Designing a minibinder against a DUF3828 domain-containing protein

A tyrosine near the target's C-terminus stands out at this site, with side chains from two binder helices gathered around it. The target is a DUF3828 domain-containing protein from Microseira wollei, possibly just one domain of it, and the binder is a 68-residue miniprotein. All structures and effects on binding here are a model's educated guesses, and none has been measured.

Target sequence: MSAWFTAQFSQFTNNSTTQKNQQPPLTPKQVITGYYQSATSNPEADLSFRSDAFKNYWKQKEQGNNKEEFFKNFQKVDVYSFQTLKESSTKAKLKVWLRYLTKKNKTTCESQIMELSFDQSQGQWLIDKVSDVKYNLDCRK

Starting binder sequence: MKTKEELIKEIKEAIEARDAERAGKLVLEALELEGFVVEYVEAKVGFYGNKEEVLEVYENVLNALKKS

Backbone model:
């Protein structure tokens, strides 16, 4: 009867999950949220969310204008909705709804499509591309 | 005094003509008429350094005007 008593193991989670401070990669939604939360207050943190391709595209497109200077026109940019359009282990495509608060305390909105890829060397989702920008100037949809 | 519909028509015509200066003036007039946020559009225009991107901004405003 003691053999039954020495079978000590019941259902446990693996110790590896309880002993390590597991920090899974931010999800695509969390990356997008962090990107816009930092855009007006900490432009250098903002750069850590972008792929090199996205940074390079933006620098060439600016031709002396700075993306960080664009966000300085606003007090706050919030993501208020997401729609996942496509997602795999390496690629993500989402529709994103943004709300801008201007320095004159006026609100305007837009939607856009954001594409992200998982960068294996960094172990993170990075923003590759923004497209299909649509203005919703009175935030009514 | 121009109506919203007249401004929409004229903005469309200016964009089709690739006349960014005229499209921009009409867009600002339409934004004022509707009480929309001008500084957002000005920030978008000021950020882009070329005509094609600026015209795209004005087309985005035009599409928003048609829906409002």
């Amino acid at each position: 009867m003691s053999a039954w008593f020495t079978a000590q193991f019941s259902q446990f989670t693996n110790n590896s999950t309880t002993q390590k401070n597991q920090q899974p990669p931010l999800t695509p939604k969390q990356v997008i949220t962090g990107y816009y939360q930092s855009a007006t207050s900490n432009p250098e943190a903002d750069l850590s969310f972008r792929s090199d391709a996205f940074k390079n595209y933006w620098k060439q497109k600016e031709q002396g204008n700075n993306k960080e200077e664009f966000f300085k026109n606003f007090q706050k940019v919030d993501v208020y909705s997401f729609q996942t359009l496509k997602e795999s282990s390496t690629k993500a495509k989402l529709k994103v709804w943004l709300r801008y608060l201007t320095k004159k305390n006026k609100t305007t909105c837009e939607s856009q499509i954001m594409e992200l890829s998982f960068d294996q060397s960094q172990g993170q989702w990075l923003i590759d591309k923004v497209s299909d920008v649509k203005y919703n100037l009175d935030c009514r949809k | 005094m121009k109506t919203k519909e007249e401004l929409i028509k004229e903005i469309k015509e200016a964009i089709e003509a690739r006349d960014a200066e005229r499209a921009g003036k009409l867009v600002l007039e339409a934004l004022e008429l509707e009480g929309f946020v001008v500084e957002y559009v000005e920030a978008k225009v000021g950020f882009y350094g070329n005509k094609e991107e600026v015209l795209e901004v004005y087309e985005n405003v035009l599409n928003a005007l048609k829906k409002s």

That tyrosine is the target's Y135. In the starting design, the binder's third helix lies against it and against target F70, F74 and Y100, while the fourth helix meets Y135 and L137. The binder loop leading into the third helix touches target K106, T108, L137 and D138. Every mutation below is in the binder, and each variant is compared with the working design, the best one so far.

Variant 1. What does Y40F do in the binder's third helix? Prediction: The variant scores above the starting design and becomes the working design. Y40 packs against target F74, Y100, T108, Y135 and L137 and hydrogen-bonds to E110. Phenylalanine keeps that packing and gives up the hydrogen bond. In such largely aromatic and hydrophobic surroundings, the hydroxyl may cost more to strip of water than its bond repays.

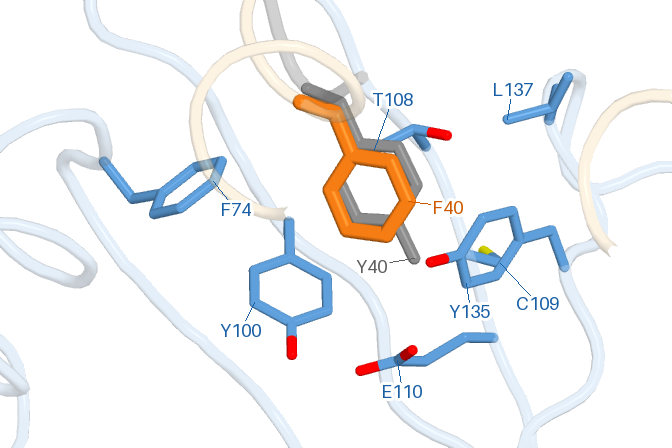
Y40F is shown with target F74, Y100, E110, Y135 and L137, with the old side chain gray, the new one orange and target residues blue. In every panel, a dashed line is a polar contact in that particular model; the text counts only contacts that most of the models share.

Variant 2. How does G46S, later in the same helix, fare? Prediction: It scores about level with the working design and is not kept. Glycine only grazes target G64 and N65, whereas serine makes a backbone hydrogen bond to N65. A bond at the edge of the site may be worth little, since water can supply one too.

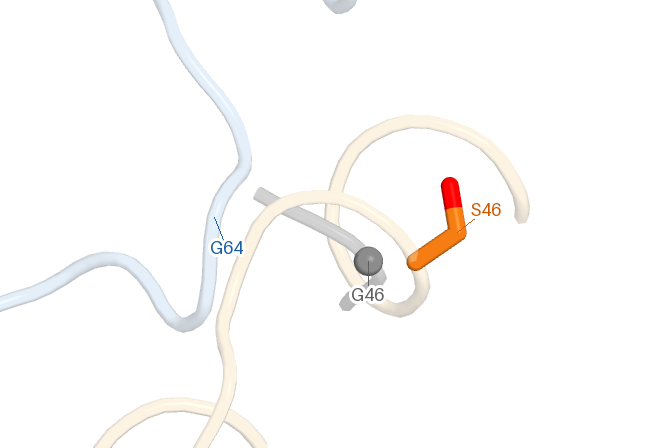
G46S is shown beside target G64.

Variant 3. What follows from F36I and V37Y, in the loop before the third helix? Prediction: The pair is far less likely to bind, by the model, and is dropped. I36 still touches target L137 but loses the phenylalanine's contact with D138. Y37 trades valine's packing on target T108 for packing and a hydrogen bond at K104, while staying against K106. The new shapes may seat the loop poorly, though neither mutation can be singled out.

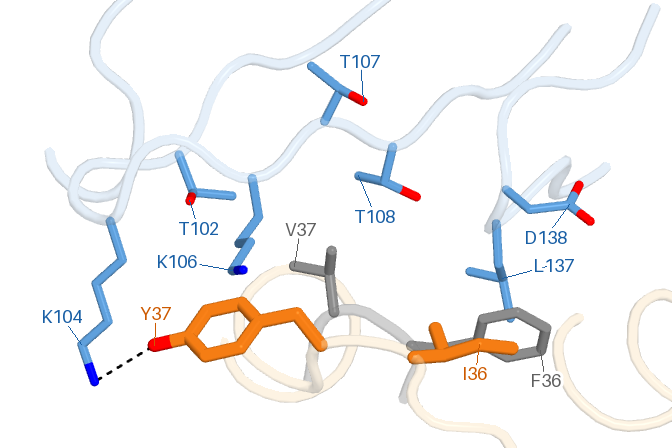
F36I and V37Y are shown with target K104, K106, T108, L137 and D138.

Variant 4. What about V41T in the third helix with A64E in the fourth? Prediction: The variant scores far below the working design and is discarded. The model cannot place it on the target with confidence. Originally V41 brushes target L137, and A64 rests on Y135 and L137. Both mutations bring polar groups toward this hydrophobic patch, a plausible cause, but their shares are unknown.

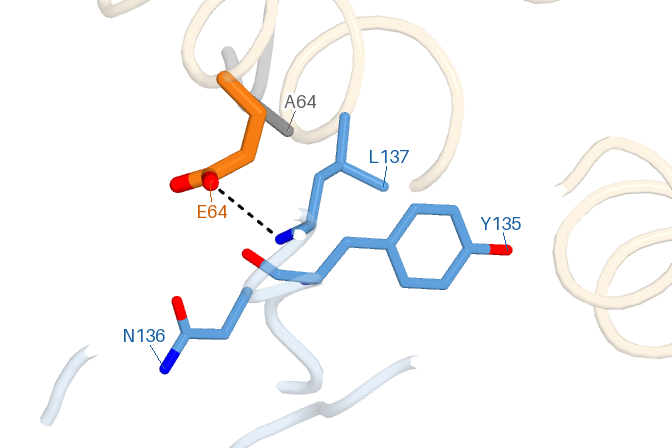
A64E is shown with target Y135, N136 and L137.

Variant 5. How does Y48R play out in the loop after the third helix? Prediction: It is predicted to bind more weakly, so tyrosine stays. Y48 only skims target K61 and G64, and arginine only skims W58 and Q63. Elsewhere, binder N60 gains a hydrogen bond to the backbone of target V133, while binder F40 loses target L137. The faint local contacts explain little, and a small shift of the whole binder may be responsible.

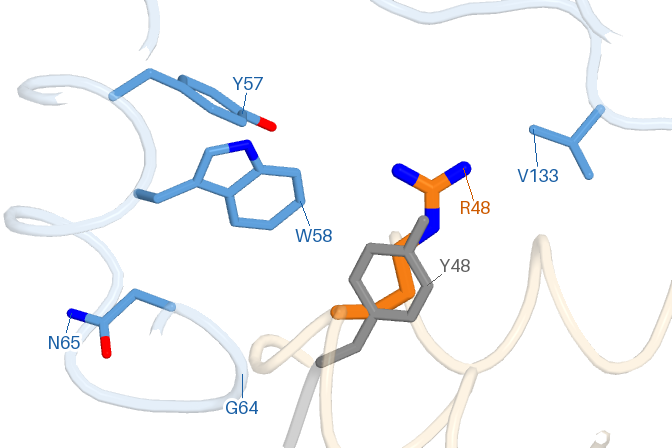
Y48R is shown with target Y57, W58, G64, N65 and V133.

Variant 6. What happens with K44R, which swaps one positive side chain for another in the third helix? Prediction: Binding is predicted to be far weaker, and lysine is retained. K44 lies against target F70 and Y135 and forms a salt bridge with E110. Arginine keeps F70 and the bridge and adds a hydrogen bond to Y100, but leaves Y135. Binder F40 exchanges target L137 for F70, and binder G46 and Y48 gain contacts with target N65 and K61. Charge alone seems insufficient, and the broad guanidinium group may fit less well than lysine's slim chain.

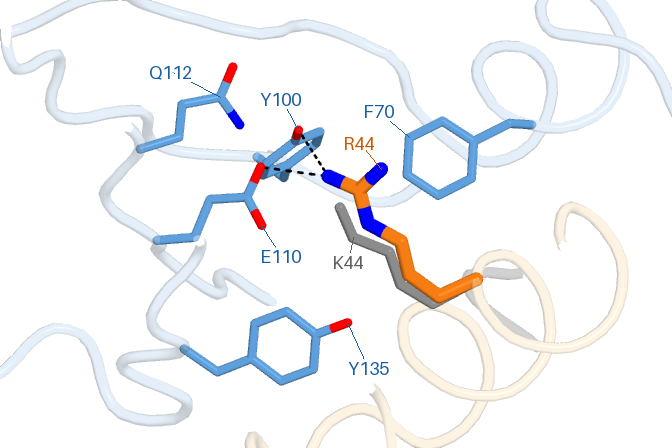
K44R is shown with target F70, Y100, E110 and Y135.

Variant 7. What comes of pairing K44H with F47I, about a helical turn apart? Prediction: The pair scores far below the working design and goes no further. Histidine still packs against target F70 and Y135, but an ordinary hydrogen bond replaces the salt bridge to E110. Isoleucine keeps only F70, losing the phenylalanine's packing on target W58, N66 and K67 and its backbone hydrogen bond with G64. The weaker charge pairing, the shorter reach or both could be to blame.

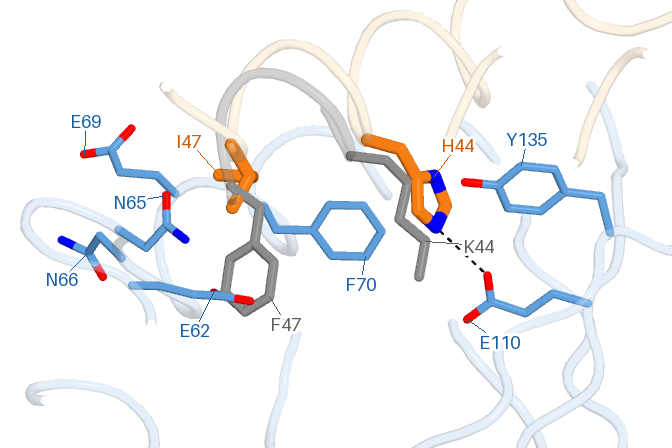
K44H and F47I are shown with target N66, F70, E110 and Y135.

Variant 8. What do F36L and E39G do around the start of the third helix? Prediction: They make binding far less likely, by the model, and are not adopted. No reliable bound arrangement emerges. In the working design, F36 covers target L137 and D138, and E39 packs against and hydrogen-bonds to T102. Glycine removes that side chain and may loosen the helix, but this variant cannot separate its effect from the leucine's.

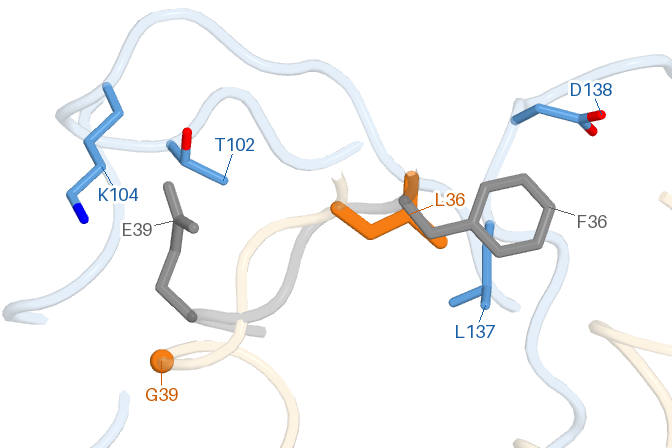
F36L and E39G are shown with target T102, K104, L137 and D138.

Variant 9. What if E39D shortens that acidic side chain by one carbon? Prediction: The variant scores below the working design, which keeps its glutamate. Aspartate still touches target T102 without the hydrogen bond, and gains packing and a salt bridge with K104. Meanwhile binder F40 loses target L137. The shorter side chain may nudge the helix out of its preferred seat, which the new bridge apparently does not offset.

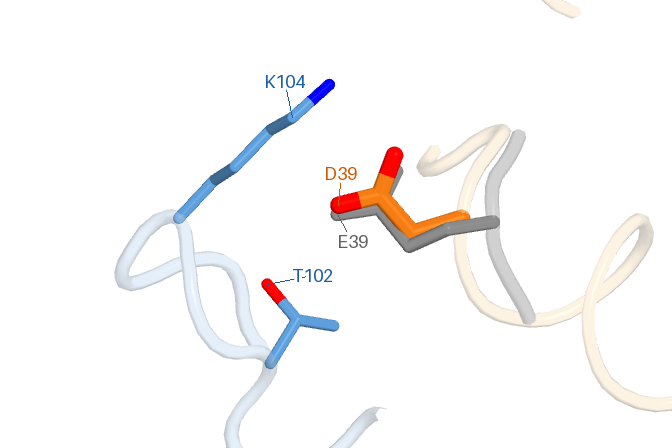
E39D is shown with target T102 and K104.

Variant 10. How does the fourth helix respond to V61F? Prediction: Weaker binding is expected, so valine remains. V61 packs on target Y135, and phenylalanine reaches both Y135 and L137. Binder L31 and L65 also come to rest on L137, but binder F40 loses L137 and binder V57 loses Y135. The ring seems to win its new contacts by displacing better ones.

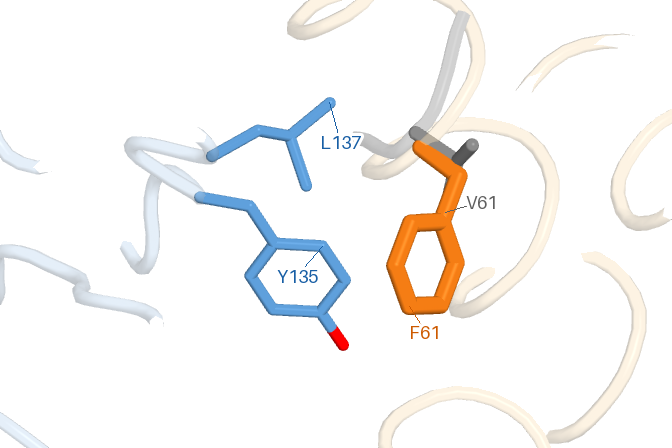
V61F is shown with target Y135 and L137.

Variant 11. What is the effect of reversing a charge with K44E? Prediction: The variant is far less likely to bind, by the model, and is set aside. Its position on the target is uncertain. Glutamate would put a negative charge beside target E110, where lysine makes a salt bridge, and offers less hydrocarbon to F70 and Y135. Repulsion is a likely contributor.

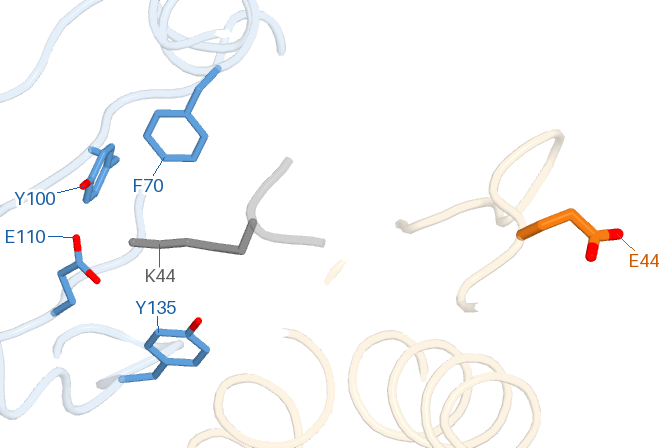
K44E, laid onto the earlier design's pose, is shown with target F70, Y100, E110 and Y135.

Variant 12. What does A64P do near the end of the fourth helix? Prediction: It scores far below the working design, and alanine stays. The model finds no convincing complex. Proline cannot donate a backbone hydrogen bond, so it probably distorts the helix just where alanine meets target Y135 and L137.

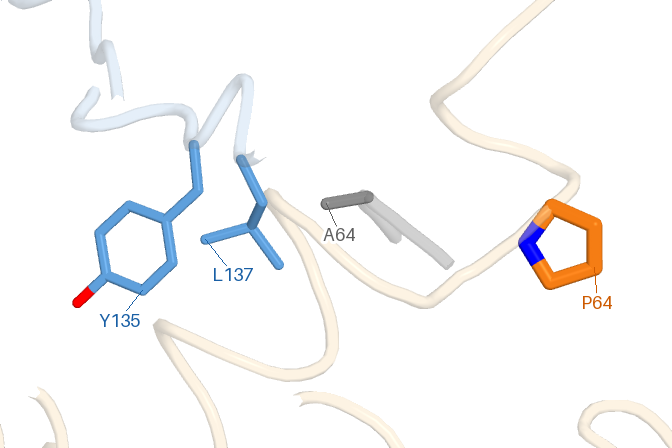
A64P, laid onto the earlier design's pose, is shown with target Y135 and L137.

Variant 13. How do F36Q in the loop and N60G in the fourth helix fare together? Prediction: The pair is predicted to bind far more weakly and is left behind. Glutamine keeps target L137 but loses D138, glycine hardly reaches the Y135 that asparagine packs against, and binder F40 loses L137. A polar group beside L137 and a more flexible helix are both plausible costs, and neither is tested alone.

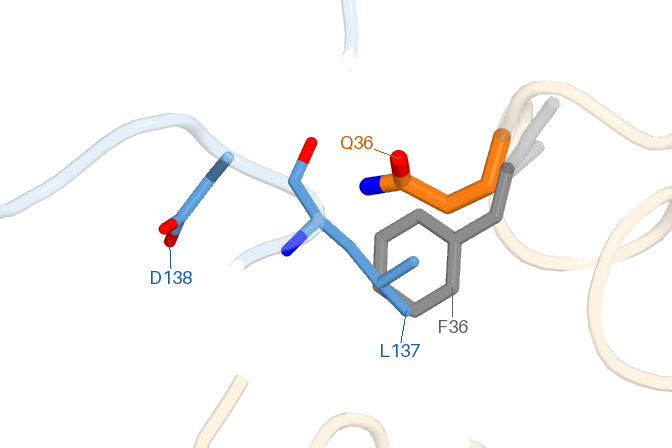
F36Q is shown with target L137 and D138.

Variant 14. What about A64V, a branched side chain in place of alanine's methyl? Prediction: The score is essentially unchanged, as is the working design. Valine touches target Y135 and L137 just as alanine does. There seems to be room for a slightly larger nonpolar group, which suggests that the glutamate and proline variants suffer from something other than size alone.

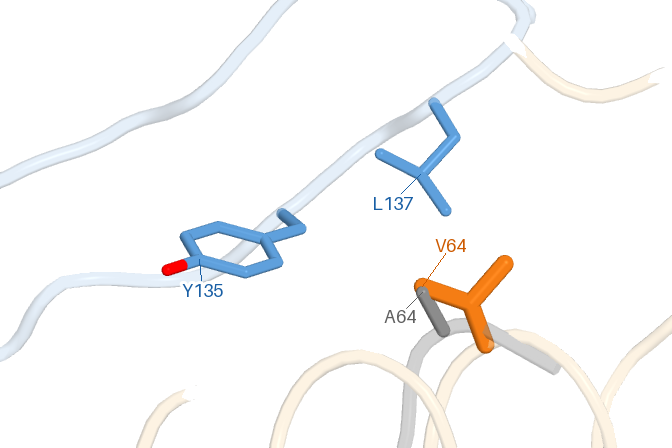
A64V is shown with target Y135 and L137.

Variant 15. What happens when E39W puts a large ring near the start of the third helix? Prediction: Binding becomes far less likely, by the model, and the mutation is rejected. No dependable placement is found, so there are no new contacts to read. Tryptophan may be too bulky and rigid for the polar spot where glutamate meets target T102.

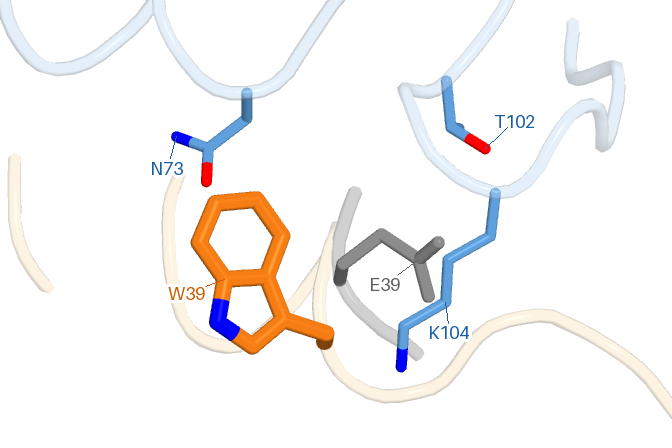
E39W, laid onto the earlier design's pose, is shown with target N73, T102 and K104.

Variant 16. What do F47M and G49S do where the third helix runs into its loop? Prediction: The variant is predicted to bind more tightly and becomes the working design, carrying Y40F along. Methionine keeps the phenylalanine's packing on target W58 and F70, while giving up N66, K67 and the backbone hydrogen bond with G64. Glycine only grazes target G64, whereas serine packs against Q63 and hydrogen-bonds to it. A flexible chain between the aromatic rings and a new polar anchor could each help, so the credit is shared.

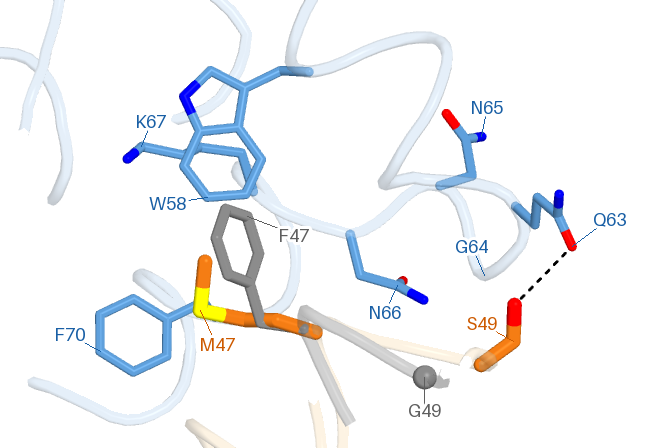
F47M and G49S are shown with target W58, Q63, G64, N66, K67 and F70.

Variant 17. How do F36L and Y48F fare, at opposite ends of the third helix? Prediction: They score about the same as the new working design and are not carried forward. Leucine preserves the contacts with target L137 and D138. Position 48 now rests on target W58, and does so with or without its hydroxyl. Leucine's tolerance here points toward E39G as the trouble in variant 8, although the background differs.

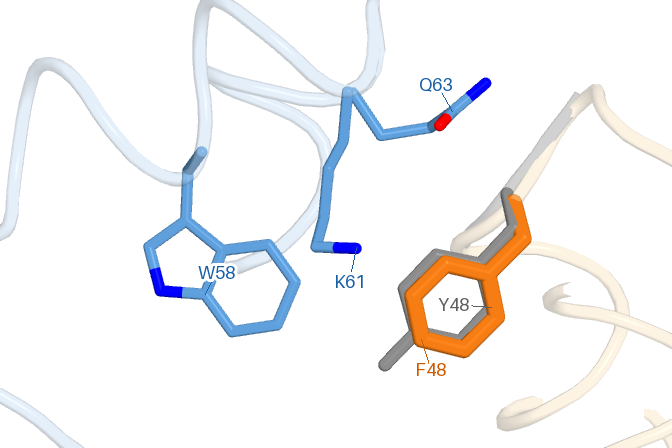
Y48F is shown with target W58, K61 and Q63.

Variant 18. What follows from R18K in a loop and L31M in the second helix? Prediction: No real change in binding is expected, and neither is kept. Position 18 has no lasting contact with the target as either residue, and position 31 only brushes target L137 before and after. Binder F40 gains packing on target E110, while binder E39 loses its hydrogen bond to T102. These conservative swaps probably lie too far out to matter.

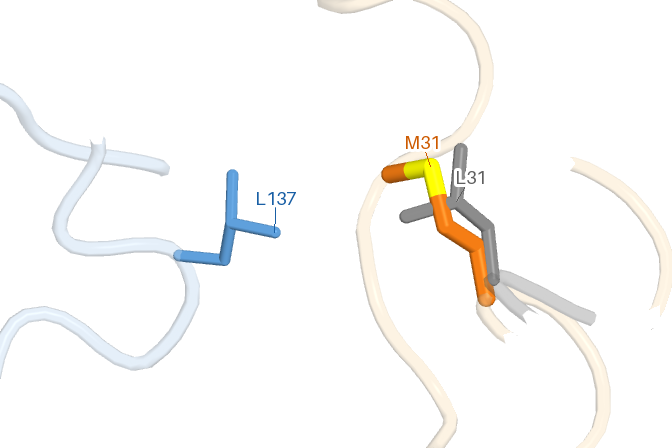
L31M is shown beside target L137.

Variant 19. What if L31M is combined with Y48F? Prediction: The pair scores on a par with the working design, which stands. M31 skims target L137 and F48 packs on W58, as their predecessors do. Binder E39 loses both its hydrogen bond and its packing with target T102 at no evident cost. That contact therefore seems dispensable, and the poorer variants at position 39 more likely reflect fit or helix stability.

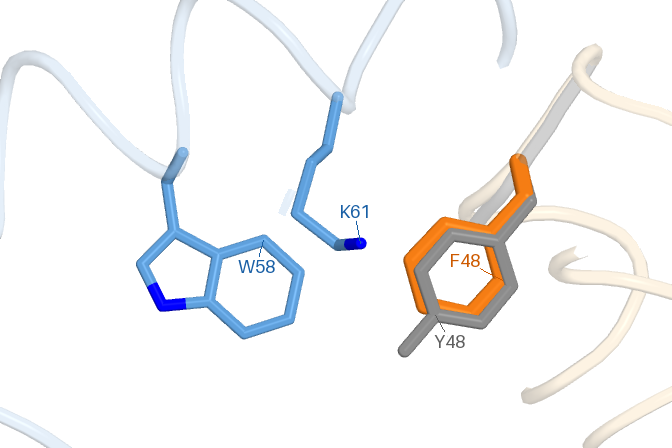
Y48F is shown with target W58 and K61.

The best design overall is variant 16, which carries Y40F, F47M and G49S. It scores far above the starting design, and the model is confident in its interface.

Final binder sequence: MKTKEELIKEIKEAIEARDAERAGKLVLEALELEGFVVEFVEAKVGMYSNKEEVLEVYENVLNALKKS

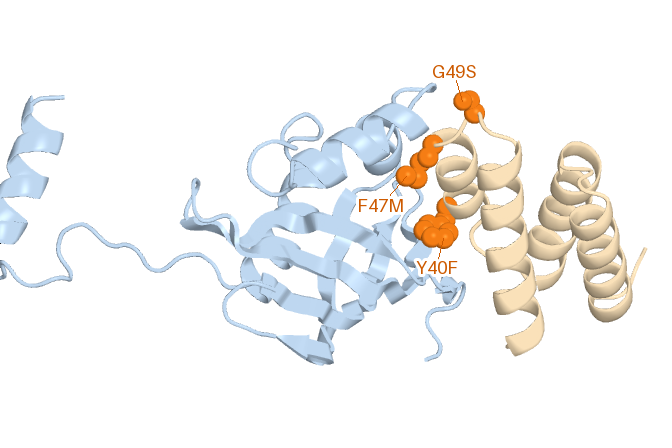
The whole final complex is shown with the target pale blue, the binder pale orange and the side chains that differ from the start as orange spheres.

What does this target want from a binder? The predictions favor a nonpolar ring at binder position 40, set among target F74, Y100, T108, Y135 and L137. Several poorer variants lose its contact with L137. At 44 they favor lysine, which combines packing on target F70 and Y135 with a salt bridge to E110. Methionine at 47, against target W58 and F70, is favored together with serine at 49, bonded to target Q63.

Around that core, the predictions favor phenylalanine or leucine at binder position 36, glutamate at 39 and tyrosine or phenylalanine at 48. Along target Y135, they favor valine at 61 and alanine or valine at 64. Binder V37, A43, V57 and N60, and the salt bridge from binder E53 to target K61, complete the interface but are never tested on their own.

The predictions argue against arginine or glutamate at binder position 44, aspartate or tryptophan at 39, arginine at 48, phenylalanine at 61 and proline at 64. They also give little reason to chase extra hydrogen bonds or salt bridges when the price is disturbed packing around target Y135 and L137.